Engineer: What surface does the binder cover? The target is shikimate kinase from Bacteroidota: MRIYLVGFMGCGKSFSGRNLSRKLGFGFSDLDVLFENRYRVNIQEFFRKYGEATFRVVEQQILYETESFHKVVISTGGGTPCYADNMDWMNQHGISIYLKMSPSSLYHRLSHSRKPRPLIKDYEPEALRQFIRERLAIREPYYNKASLIVPGENLNLNQLTETLTGIIEPSTFPE

The starting antibody Fv is: VH: QVQLQESGPGLVKPSETLSLTCSISGVSVKPVILSWIRQSPGKGLEWIGYITYFGSTEYNPSLKSRLTISVDTSKNQFSLKITSVTAADTAVYYCASLYIINLEQEDYWGQGTPVTVSS VL: EIVLTQSPATLSVSPGGRASLSCRASQSISDLLSWYQQKPGQAPRLVIYGATYRATDISPRFSGSRSGTDFNLTISRMQSGDFAVYFCQQNYSLPFTFGQGTKLEIK

Predicted structure:
């Protein structure tokens, strides 16, 4: 069983994913880390050399290789669900979960984040709010294809875990 | 050594379908992108589109309504179809493959195959 | 769609000389420009990608540079095999586009 976390940048996919994996007794993988380990390069440098279109192709190849993973929670990039048929693929090969957050909650997280994000690092507050609203409006139709949609602001991991164990066969969980 | 070879009819009648195949040999790793490009005296080099190993496609909008690119990974082949051709589709057609290994781009092209659209 | 304007259309250089070819993009494309060499009867061959990176087996005599939307290919100590048509190509946004070419010929 594979669980794919989708959502906008700043929605907490890696934090929530690690916590969810611990509660399920599953492993955890981050698609961006898999990419950077495979190619021995950060994603920003890859973009600079080859462009976003090439990155999305290689990202999809990395995503599809997770089919060989078992009992794992996988954090995906914010754009991963929006390329090609990636959402359909994830739903066919595992359970996808959209960590939904309001634009204002995302603004709060991104404006107080210490993590460098080149796309937004020089934005003024109102420009950042507008960027979030516009980008989320484009991307959210893809995220809404997820198998489960849960709030990211105050994620109830116990409830999510109970929902997942009701869907997943008992033999999937470690003893 | 990676080699690509285009094959298909060199003459196609107007309104019919142009159909080409690219065969890839001499490589054991999966390509990132498999592309079709054409070249004519009037338009120069024109990117037609690409297909990924897993079948995802991107098409030039100017051709998209008439264009199909397919891949057969079991035969290491990918194909191009353009329907309803006109004289404007007369060109030399190239296939190309792209590999990225340790930040090194390896870009391989076929020799090209001329296609004439004429009665 | 992004237009790439190459200049000059034709450049004559003596063997051993230095050539400088220009490509201007109609909008910002970051560093996402490639240079291709095409000899008569042959497919294009990648020379430079990412504005400045030489492709595999390309001589250090070939050098790429960028200033804003202006890109240059420089070839030093011109050899007989360097006389060809050169195309720039952008891979910043779809559809990918090519310049019209610069013919580099012997003076």
């Amino acid at each position: 069983m594979r669980i794919y976390l989708v959502g906008f940048m700043g929605c907490g996919k890696s934090f929530s994913g690690r916590n969810l994996s611990r509660k399920l007794g599953f492993g955890f993988s981050d698609l961006d880390v898999l990419f950077e380990n495979r190619y021995r390069v950060n994603i920003q440098e890859f973009f600079r050399k080859y462009g976003e279109a090439t990155f999305r192709v290689v990202e999809q190849q990395i995503l599809y290789e997770t089919e060989s993973f078992h009992k794992v929670v996988i954090s995906t990039g914010g754009g991963t669900p929006c390329y090609a048929d990636n959402m359909d693929w994830m739903n066919q090969h595992g359970i996808s979960i959209y960590l939904k957050m309001s634009p204002s909650s995302l603004y709060h997280r991104l404006s107080h984040s210490r993590k460098p994000r080149p796309l937004i690092k020089d934005y003024e507050p109102e420009a950042l709010r507008q960027f979030i609203r516009e980008r989320l409006a484009i991307r959210e139709p893809y995220y809404n294809k997820a198998s489960l949609i849960v709030p990211g602001e105050n994620l109830n991991l116990n409830q999510l875990t109970e929902t997942l164990t009701g869907i997943i066969e008992p033999s999937t969980f470690p003893e | 050594q990676v080699q690509l070879q285009e094959s298909g009819p060199g003459l196609v009648k107007p309104s019919e379908t142009l159909s080409l195949t690219c065969s890839i040999s001499g490589v054991s790793v999966k390509p990132v992108i498999l592309s079709w490009i054409r070249q004519s005296p009037g338009k120069g080099l024109e990117w037609i589109g690409y297909i990924t190993y897993f079948g995802s496609t991107e098409y030039n909008p100017s051709l998209k309504s008439r264009l199909t690119i397919s891949v057969d990974t079991s035969k290491n082949q990918f194909s191009l179809k353009i329907t309803s051709v006109t004289a404007a589709d007369t060109a030399v057609y190239y296939c190309a493959s792209l590999y990225i290994i340790n930040l090194e781009q390896e870009d391989y092209w076929g020799q090209g195959t001329p296609v004439t659209v004429s009665s | 769609e992004i237009v790439l304007t190459q200049s000059p259309a034709t450049l004559s250089v003596s063997p051993g000389g230095r050539a400088s070819l220009s490509c201007r993009a109609s909008q910002s494309i970051s560093d996402l420009l490639s240079w291709y060499q095409q000899k008569p009867g042959q497919a294009p061959r990648l020379v430079i990608y990412g504005a400045t990176y030489r492709a595999t087996d390309i001589s250090p005599r070939f050098s790429g540079s960028r200033s804003g939307t202006d890109f240059n290919l420089t070839i030093s100590r011109m050899q007989s095999g360097d006389f060809a048509v050169y195309f720039c190509q952008q891979n910043y946004s779809l559809p990918f586009t090519f310049g019209q070419g610069t013919k580099l010929e012997i003076k």

Analyst: A mostly helical patch. The heavy chain covers target Y39, F46, V57, V58, Q61 and Y64, the light chain meets R48 through G51, and both touch target Y50. Numbering runs sequentially along each chain. All structures are computed, and every verdict on binding is a prediction from them, not a measurement.

Engineer: What do light-chain S30E and L32N do?

Analyst: S30 has no stable contact, while L32 rests on target Y50 and G51. This candidate is predicted to bind better and becomes the working design. N32 hydrogen-bonds to the backbone of target F47 and R48, E30 stays free, and light-chain D31 loses its salt bridge to R48. An amide plausibly suits exposed backbone, though neither swap is isolated.

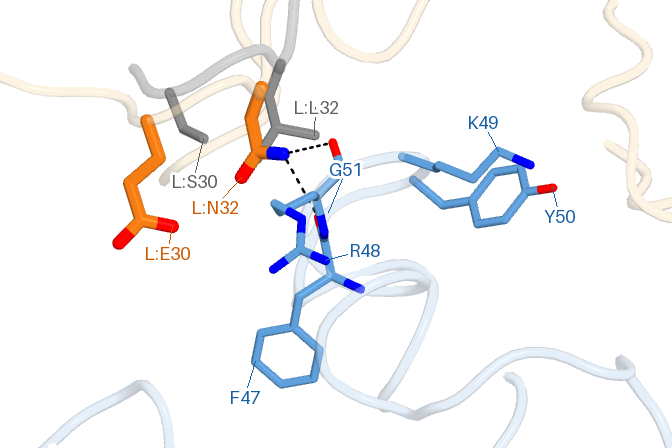
Light-chain L32N and S30E by target F47 through G51, with old side chains gray, new ones orange and the target blue. Each close-up shows one of several predicted models, with close polar atoms joined by dashes; the text counts only contacts that most of the models share.

Engineer: And heavy-chain F54W?

Analyst: F54 lies against target Q61 and Y64. The predicted effect is strongly negative. Tryptophan reaches target V58 and hydrogen-bonds to Q61 but leaves Y64, and heavy-chain P31 loses its bond to Q61. The larger ring may disturb its neighbours' fit.

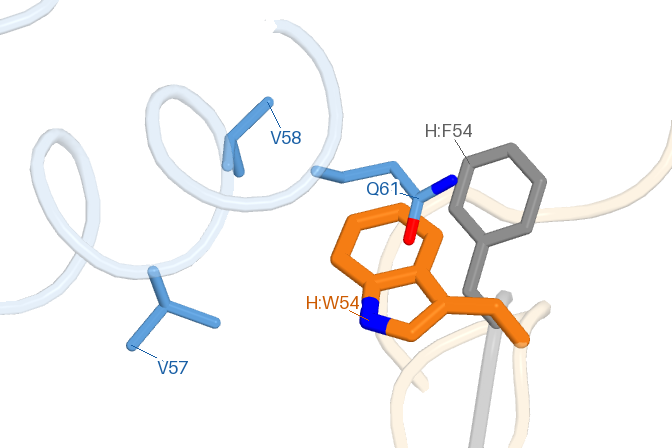
Heavy-chain F54W with target V57, V58 and Q61.

Engineer: What about heavy-chain S56N?

Analyst: S56 only grazes target Q60, Y83 and A84. The candidate comes out ahead in the prediction, and the swap is kept. The longer asparagine hydrogen-bonds to Q60, apparently outweighing contacts lost at heavy-chain P31 and light-chain F96.

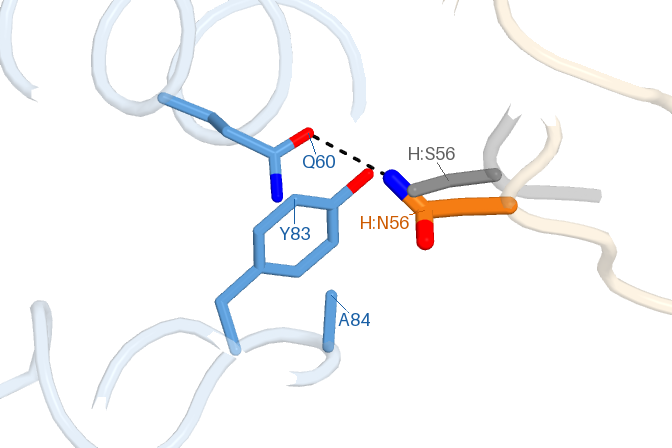
Heavy-chain S56N with target Q60, Y83 and A84.

Engineer: How does heavy-chain L103E fare?

Analyst: L103 touches target Y39 and makes backbone hydrogen bonds to K49 and Y50. This candidate is less likely to bind, by the model. The pose shifts and glutamate merely brushes target R40, probably too little to replace those contacts.

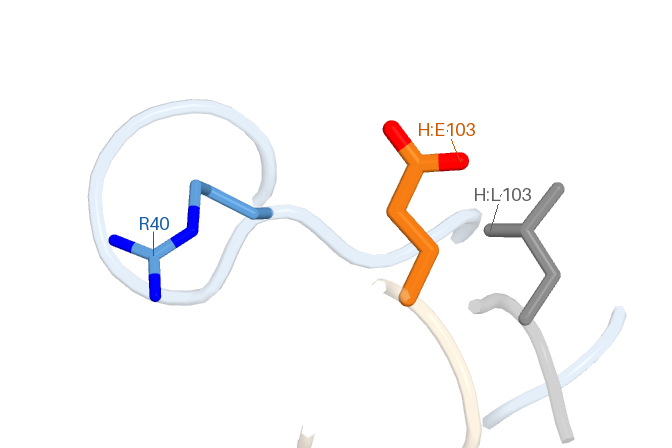
Heavy-chain L103E near target R40.

Engineer: Heavy-chain I33L with Y50F?

Analyst: Both original residues contact target A53, and I33 also meets V57. The pair scores below the working design. In a shifted pose, F50 reaches target V57, but L33 only skims T54 and V58, and heavy-chain V32 loses T54 and V57. Shape seems to matter as well as hydrophobicity.

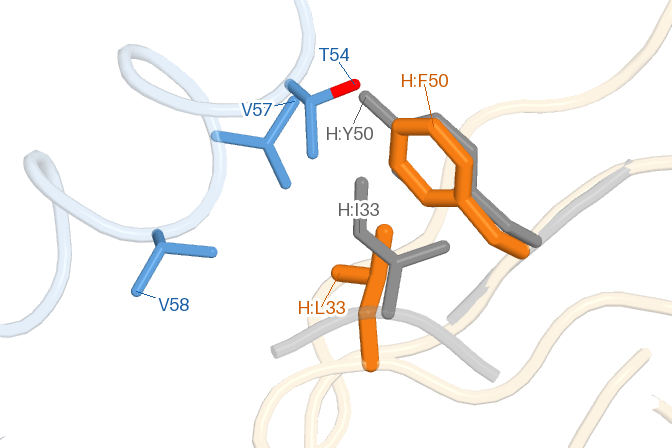
Heavy-chain I33L and Y50F with target T54, V57 and V58.

Engineer: What happens with heavy-chain I100T?

Analyst: I100, in CDR-H3, nestles against target F46, Y50 and T54. The candidate is predicted to bind far worse. It adopts a different pose, with threonine faintly touching target Y39, R40 and V41. A small polar side chain likely suits the aromatic cluster poorly.

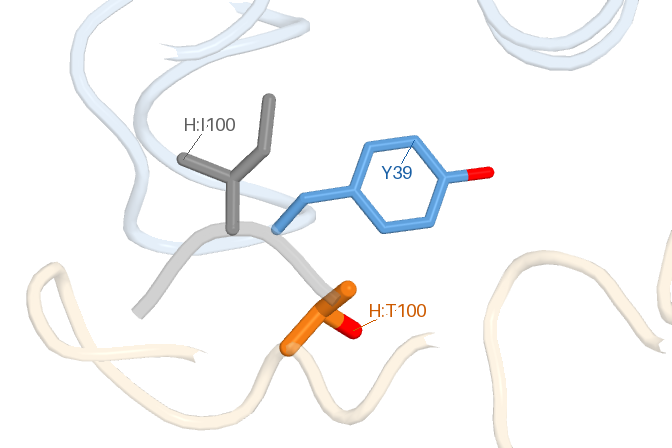
Heavy-chain I100T near target Y39.

Engineer: And heavy-chain I100V, replacing the same isoleucine?

Analyst: It comes out behind in the prediction. The pose shifts and valine holds no lasting contact. Valine is still nonpolar but one carbon smaller, so reach probably matters too.

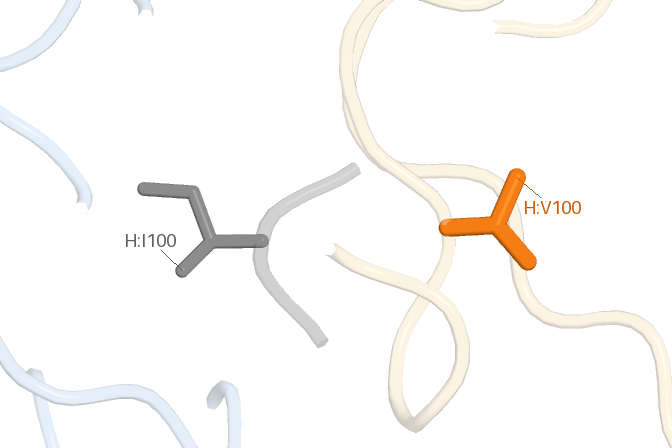
Heavy-chain I100V, with no target residue close enough to draw.

Engineer: What about heavy-chain Y50F with light-chain D31K?

Analyst: The tyrosine rests on target A53 and the aspartate on target R48. The predicted effect is negative. The binder shifts, F50 meets target T54 and V57, and K31 finds no steady partner. Repulsion between lysine and R48 or the missing hydroxyl could be responsible.

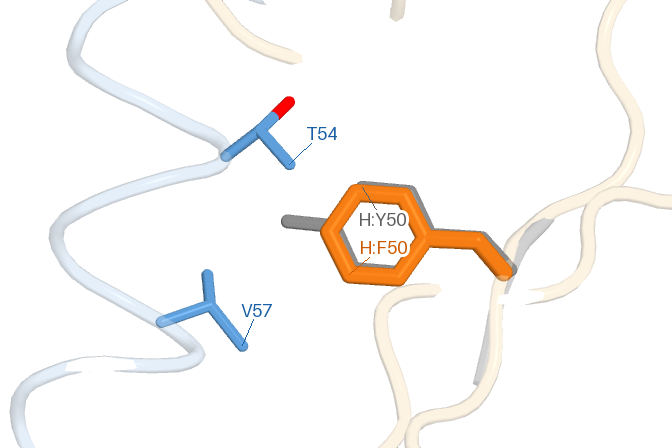
Heavy-chain Y50F with target T54 and V57.

Engineer: Heavy-chain I33V, Y50V and I100L, plus light-chain D31E?

Analyst: Between them, the originals cover target A53, V57, F46, Y50, T54 and R48. This candidate scores far below the working design. In a shifted pose, L100 lies against target Y39, F46 and V58, but V33 and V50 hardly engage and E31 lets go. The smaller valines may underfill the interface, though no swap can be singled out.

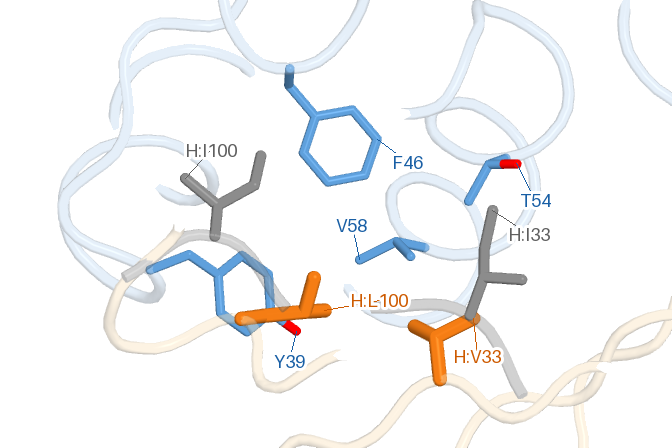
Heavy-chain I100L and I33V with target Y39, F46, T54 and V58.

Engineer: How about heavy-chain N56A, L98D and E104K with light-chain F96V?

Analyst: N56 bonds to target Q60, while the others lightly touch target T54, Y50 and A53, respectively. Binding is much less likely, by the model. No reliable pose emerges, so blaming the removed amide or a new charge near the interface is guesswork.

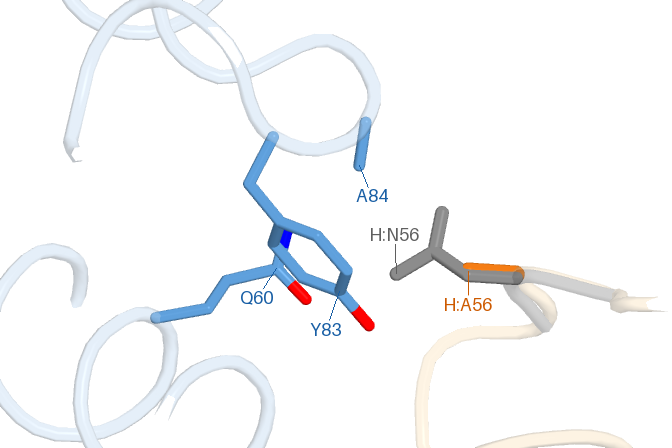
Heavy-chain N56A laid onto the earlier pose, by target Q60, Y83 and A84.

Engineer: And heavy-chain L103E together with D107V?

Analyst: L103 still meets target Y39, K49 and Y50, and D107 has no stable contact. The predicted effect is positive, and both swaps join the working design. E103 keeps the backbone bonds and forms a salt bridge with target R40. Since L103E alone falls behind, D107V makes the difference here. V107 has no steady target contact, so it may act through loop shape.

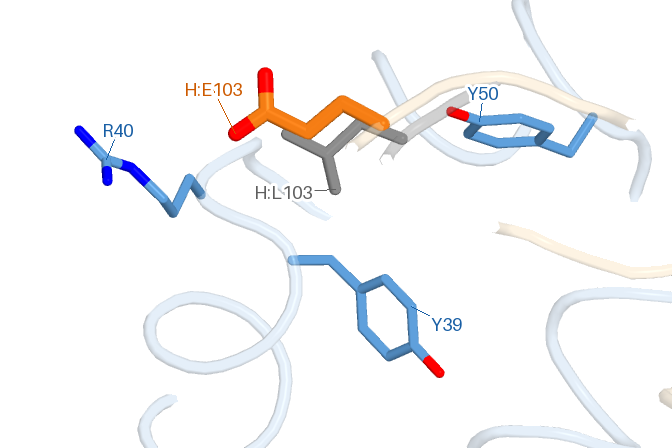
Heavy-chain L103E with target Y39, R40 and Y50.

Engineer: What of heavy-chain Y50R with light-chain G50T?

Analyst: The tyrosine now just grazes target A53, and the glycine target R48 and K49. The pair comes out far behind in the prediction. The binder sits differently, with R50 salt-bridging target E124 and T50 hydrogen-bonding to target K121 and D122. Perhaps the original site cannot accommodate the added charge or bulk.

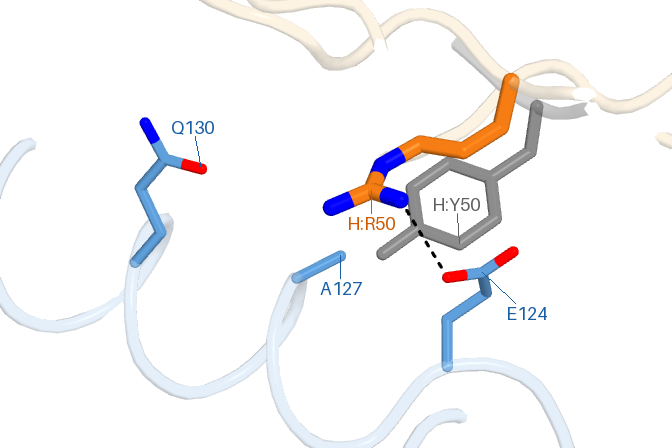
Heavy-chain Y50R with target E124, A127 and Q130.

Engineer: Heavy-chain L98M and E103D, with light-chain Y53T and N91M?

Analyst: L98 skims target T54, E103 pairs with target R40, Y53 leans on target K49, and N91 bonds to target Y50's backbone. The candidate is predicted to bind better, and all four carry forward. D103 keeps a backbone bond to target Y50 but no salt bridge, and the other three touch only lightly. Light-chain E30 and D31 gain contacts with target R48, light-chain N32 rearranges its bonds, and heavy-chain P31 regains target Q61. The benefit may lie in this resettling.

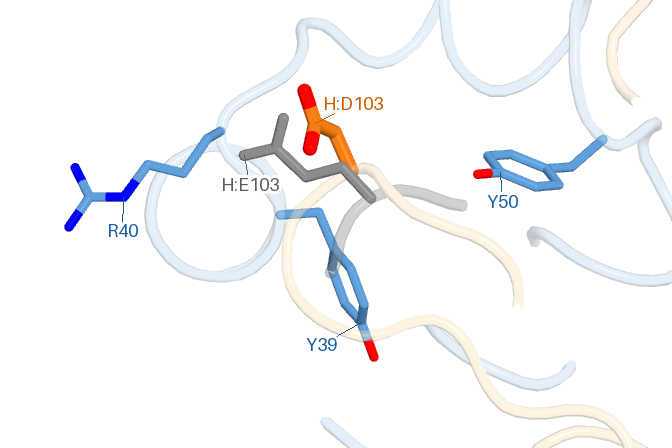
Heavy-chain E103D with target Y39, R40 and Y50.

Engineer: What do heavy-chain P31H and T52V do?

Analyst: P31's backbone bonds to target Q61, and T52 sits on target V57. Together they score far below the working design. V52 keeps V57, but H31 disengages and heavy-chain V32 loses target V57 and V58. Proline's rigidity may hold CDR-H1 in place.

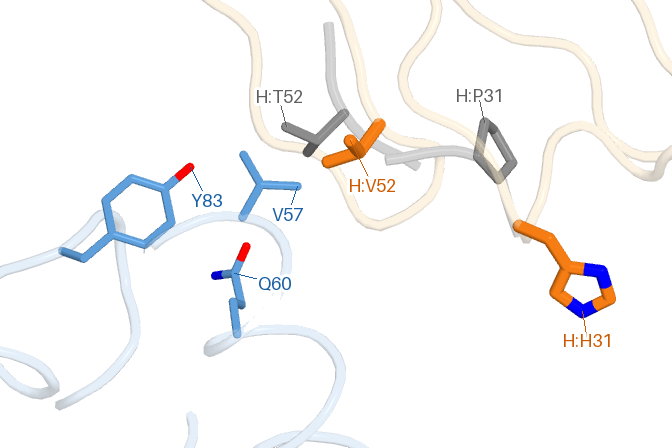
Heavy-chain T52V and P31H with target V57, Q60 and Y83.

Engineer: Heavy-chain E104K with light-chain E30D?

Analyst: E104 brushes target Y50, and E30 lies against target R48. The prediction is about level, so neither is kept. Both replacements retain those contacts, suggesting tolerant positions, although light-chain Y49 loses target K49.

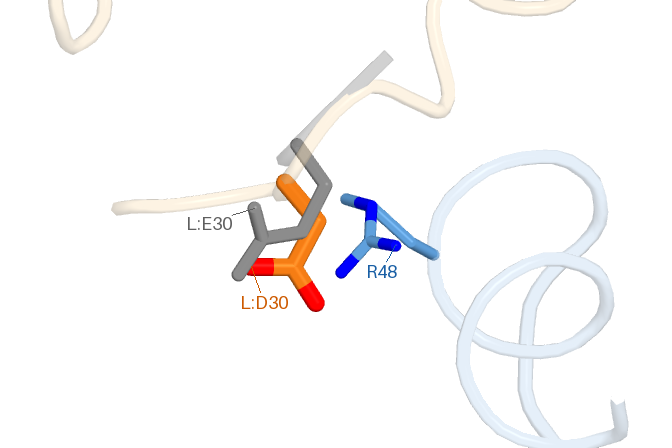
Light-chain E30D beside target R48.

Engineer: And heavy-chain N102Y with light-chain N32K, G50D and Y92I?

Analyst: N32 bonds along the target backbone from R48 to Y50. N102 grazes target R38 and Y39, G50 target K49, and Y92 target F47, G51 and E52. The candidate is predicted to bind much worse. Y102 meets target R40 and D50 target K49, but I92 is free, K32 hydrogen-bonds only to target R48, and light-chain E30 and D31 lose their R48 contacts. Lysine may disrupt a network that asparagine fits.

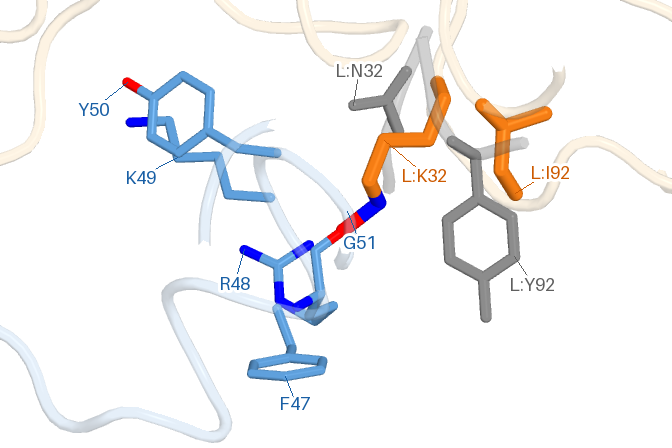
Light-chain N32K and Y92I with target F47 through G51.

Engineer: What about heavy-chain E104I with light-chain Y49F?

Analyst: E104 skims target Y50, and Y49, in the framework, rests on target K49. The prediction is essentially unchanged, and the working design stays. I104 remains peripheral while F49 moves onto target Y50, so the hydroxyl seems dispensable.

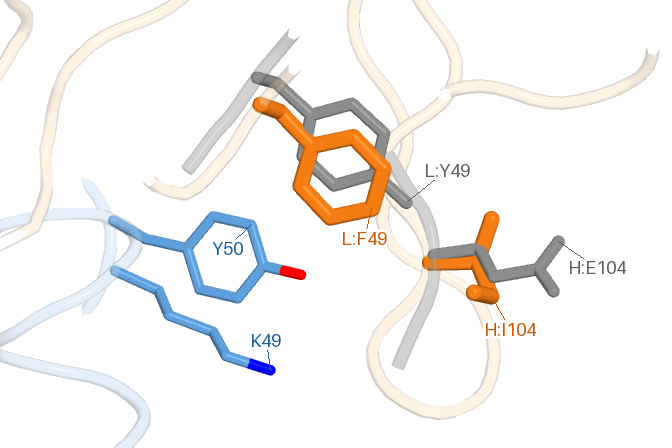
Light-chain Y49F and heavy-chain E104I with target K49 and Y50.

Engineer: Which design is best overall?

Analyst: The one carrying heavy-chain S56N, L98M, L103D and D107V with light-chain S30E, L32N, Y53T and N91M. It is predicted to bind far better than the start, with a confidently modelled interface: VH: QVQLQESGPGLVKPSETLSLTCSISGVSVKPVILSWIRQSPGKGLEWIGYITYFGNTEYNPSLKSRLTISVDTSKNQFSLKITSVTAADTAVYYCASMYIINDEQEVYWGQGTPVTVSS VL: EIVLTQSPATLSVSPGGRASLSCRASQSIEDNLSWYQQKPGQAPRLVIYGATTRATDISPRFSGSRSGTDFNLTISRMQSGDFAVYFCQQMYSLPFTFGQGTKLEIK

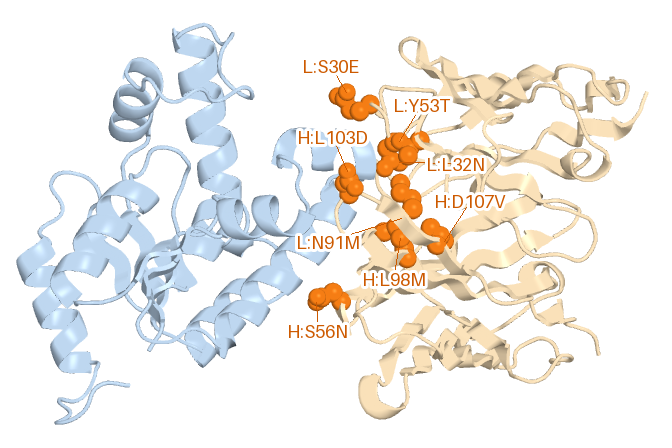
The final complex, with the target pale blue, the binder pale orange and changed side chains as orange spheres.

Engineer: So what does this target want from a binder?

Analyst: The predictions favor a closely fitted nonpolar core edged by hydrogen bonds. Heavy-chain position 100 wants isoleucine against target Y39, F46 and Y50. Heavy-chain V32 and T52 cover target V57, and heavy-chain F54 spans target Q61 and Y64. Asparagine suits heavy-chain 56, facing target Q60, and probably light-chain 32, along the target backbone from R48 to Y50. Heavy-chain P31 and D103 add backbone bonds, while acidic light-chain residues 30 and 31 meet target R48.

They disfavor a smaller side chain at heavy-chain 100 and tryptophan at heavy-chain 54. Less certainly, because those swaps come in groups, they also argue against replacing heavy-chain P31, I33 or Y50, or putting lysine at light-chain 31 or 32.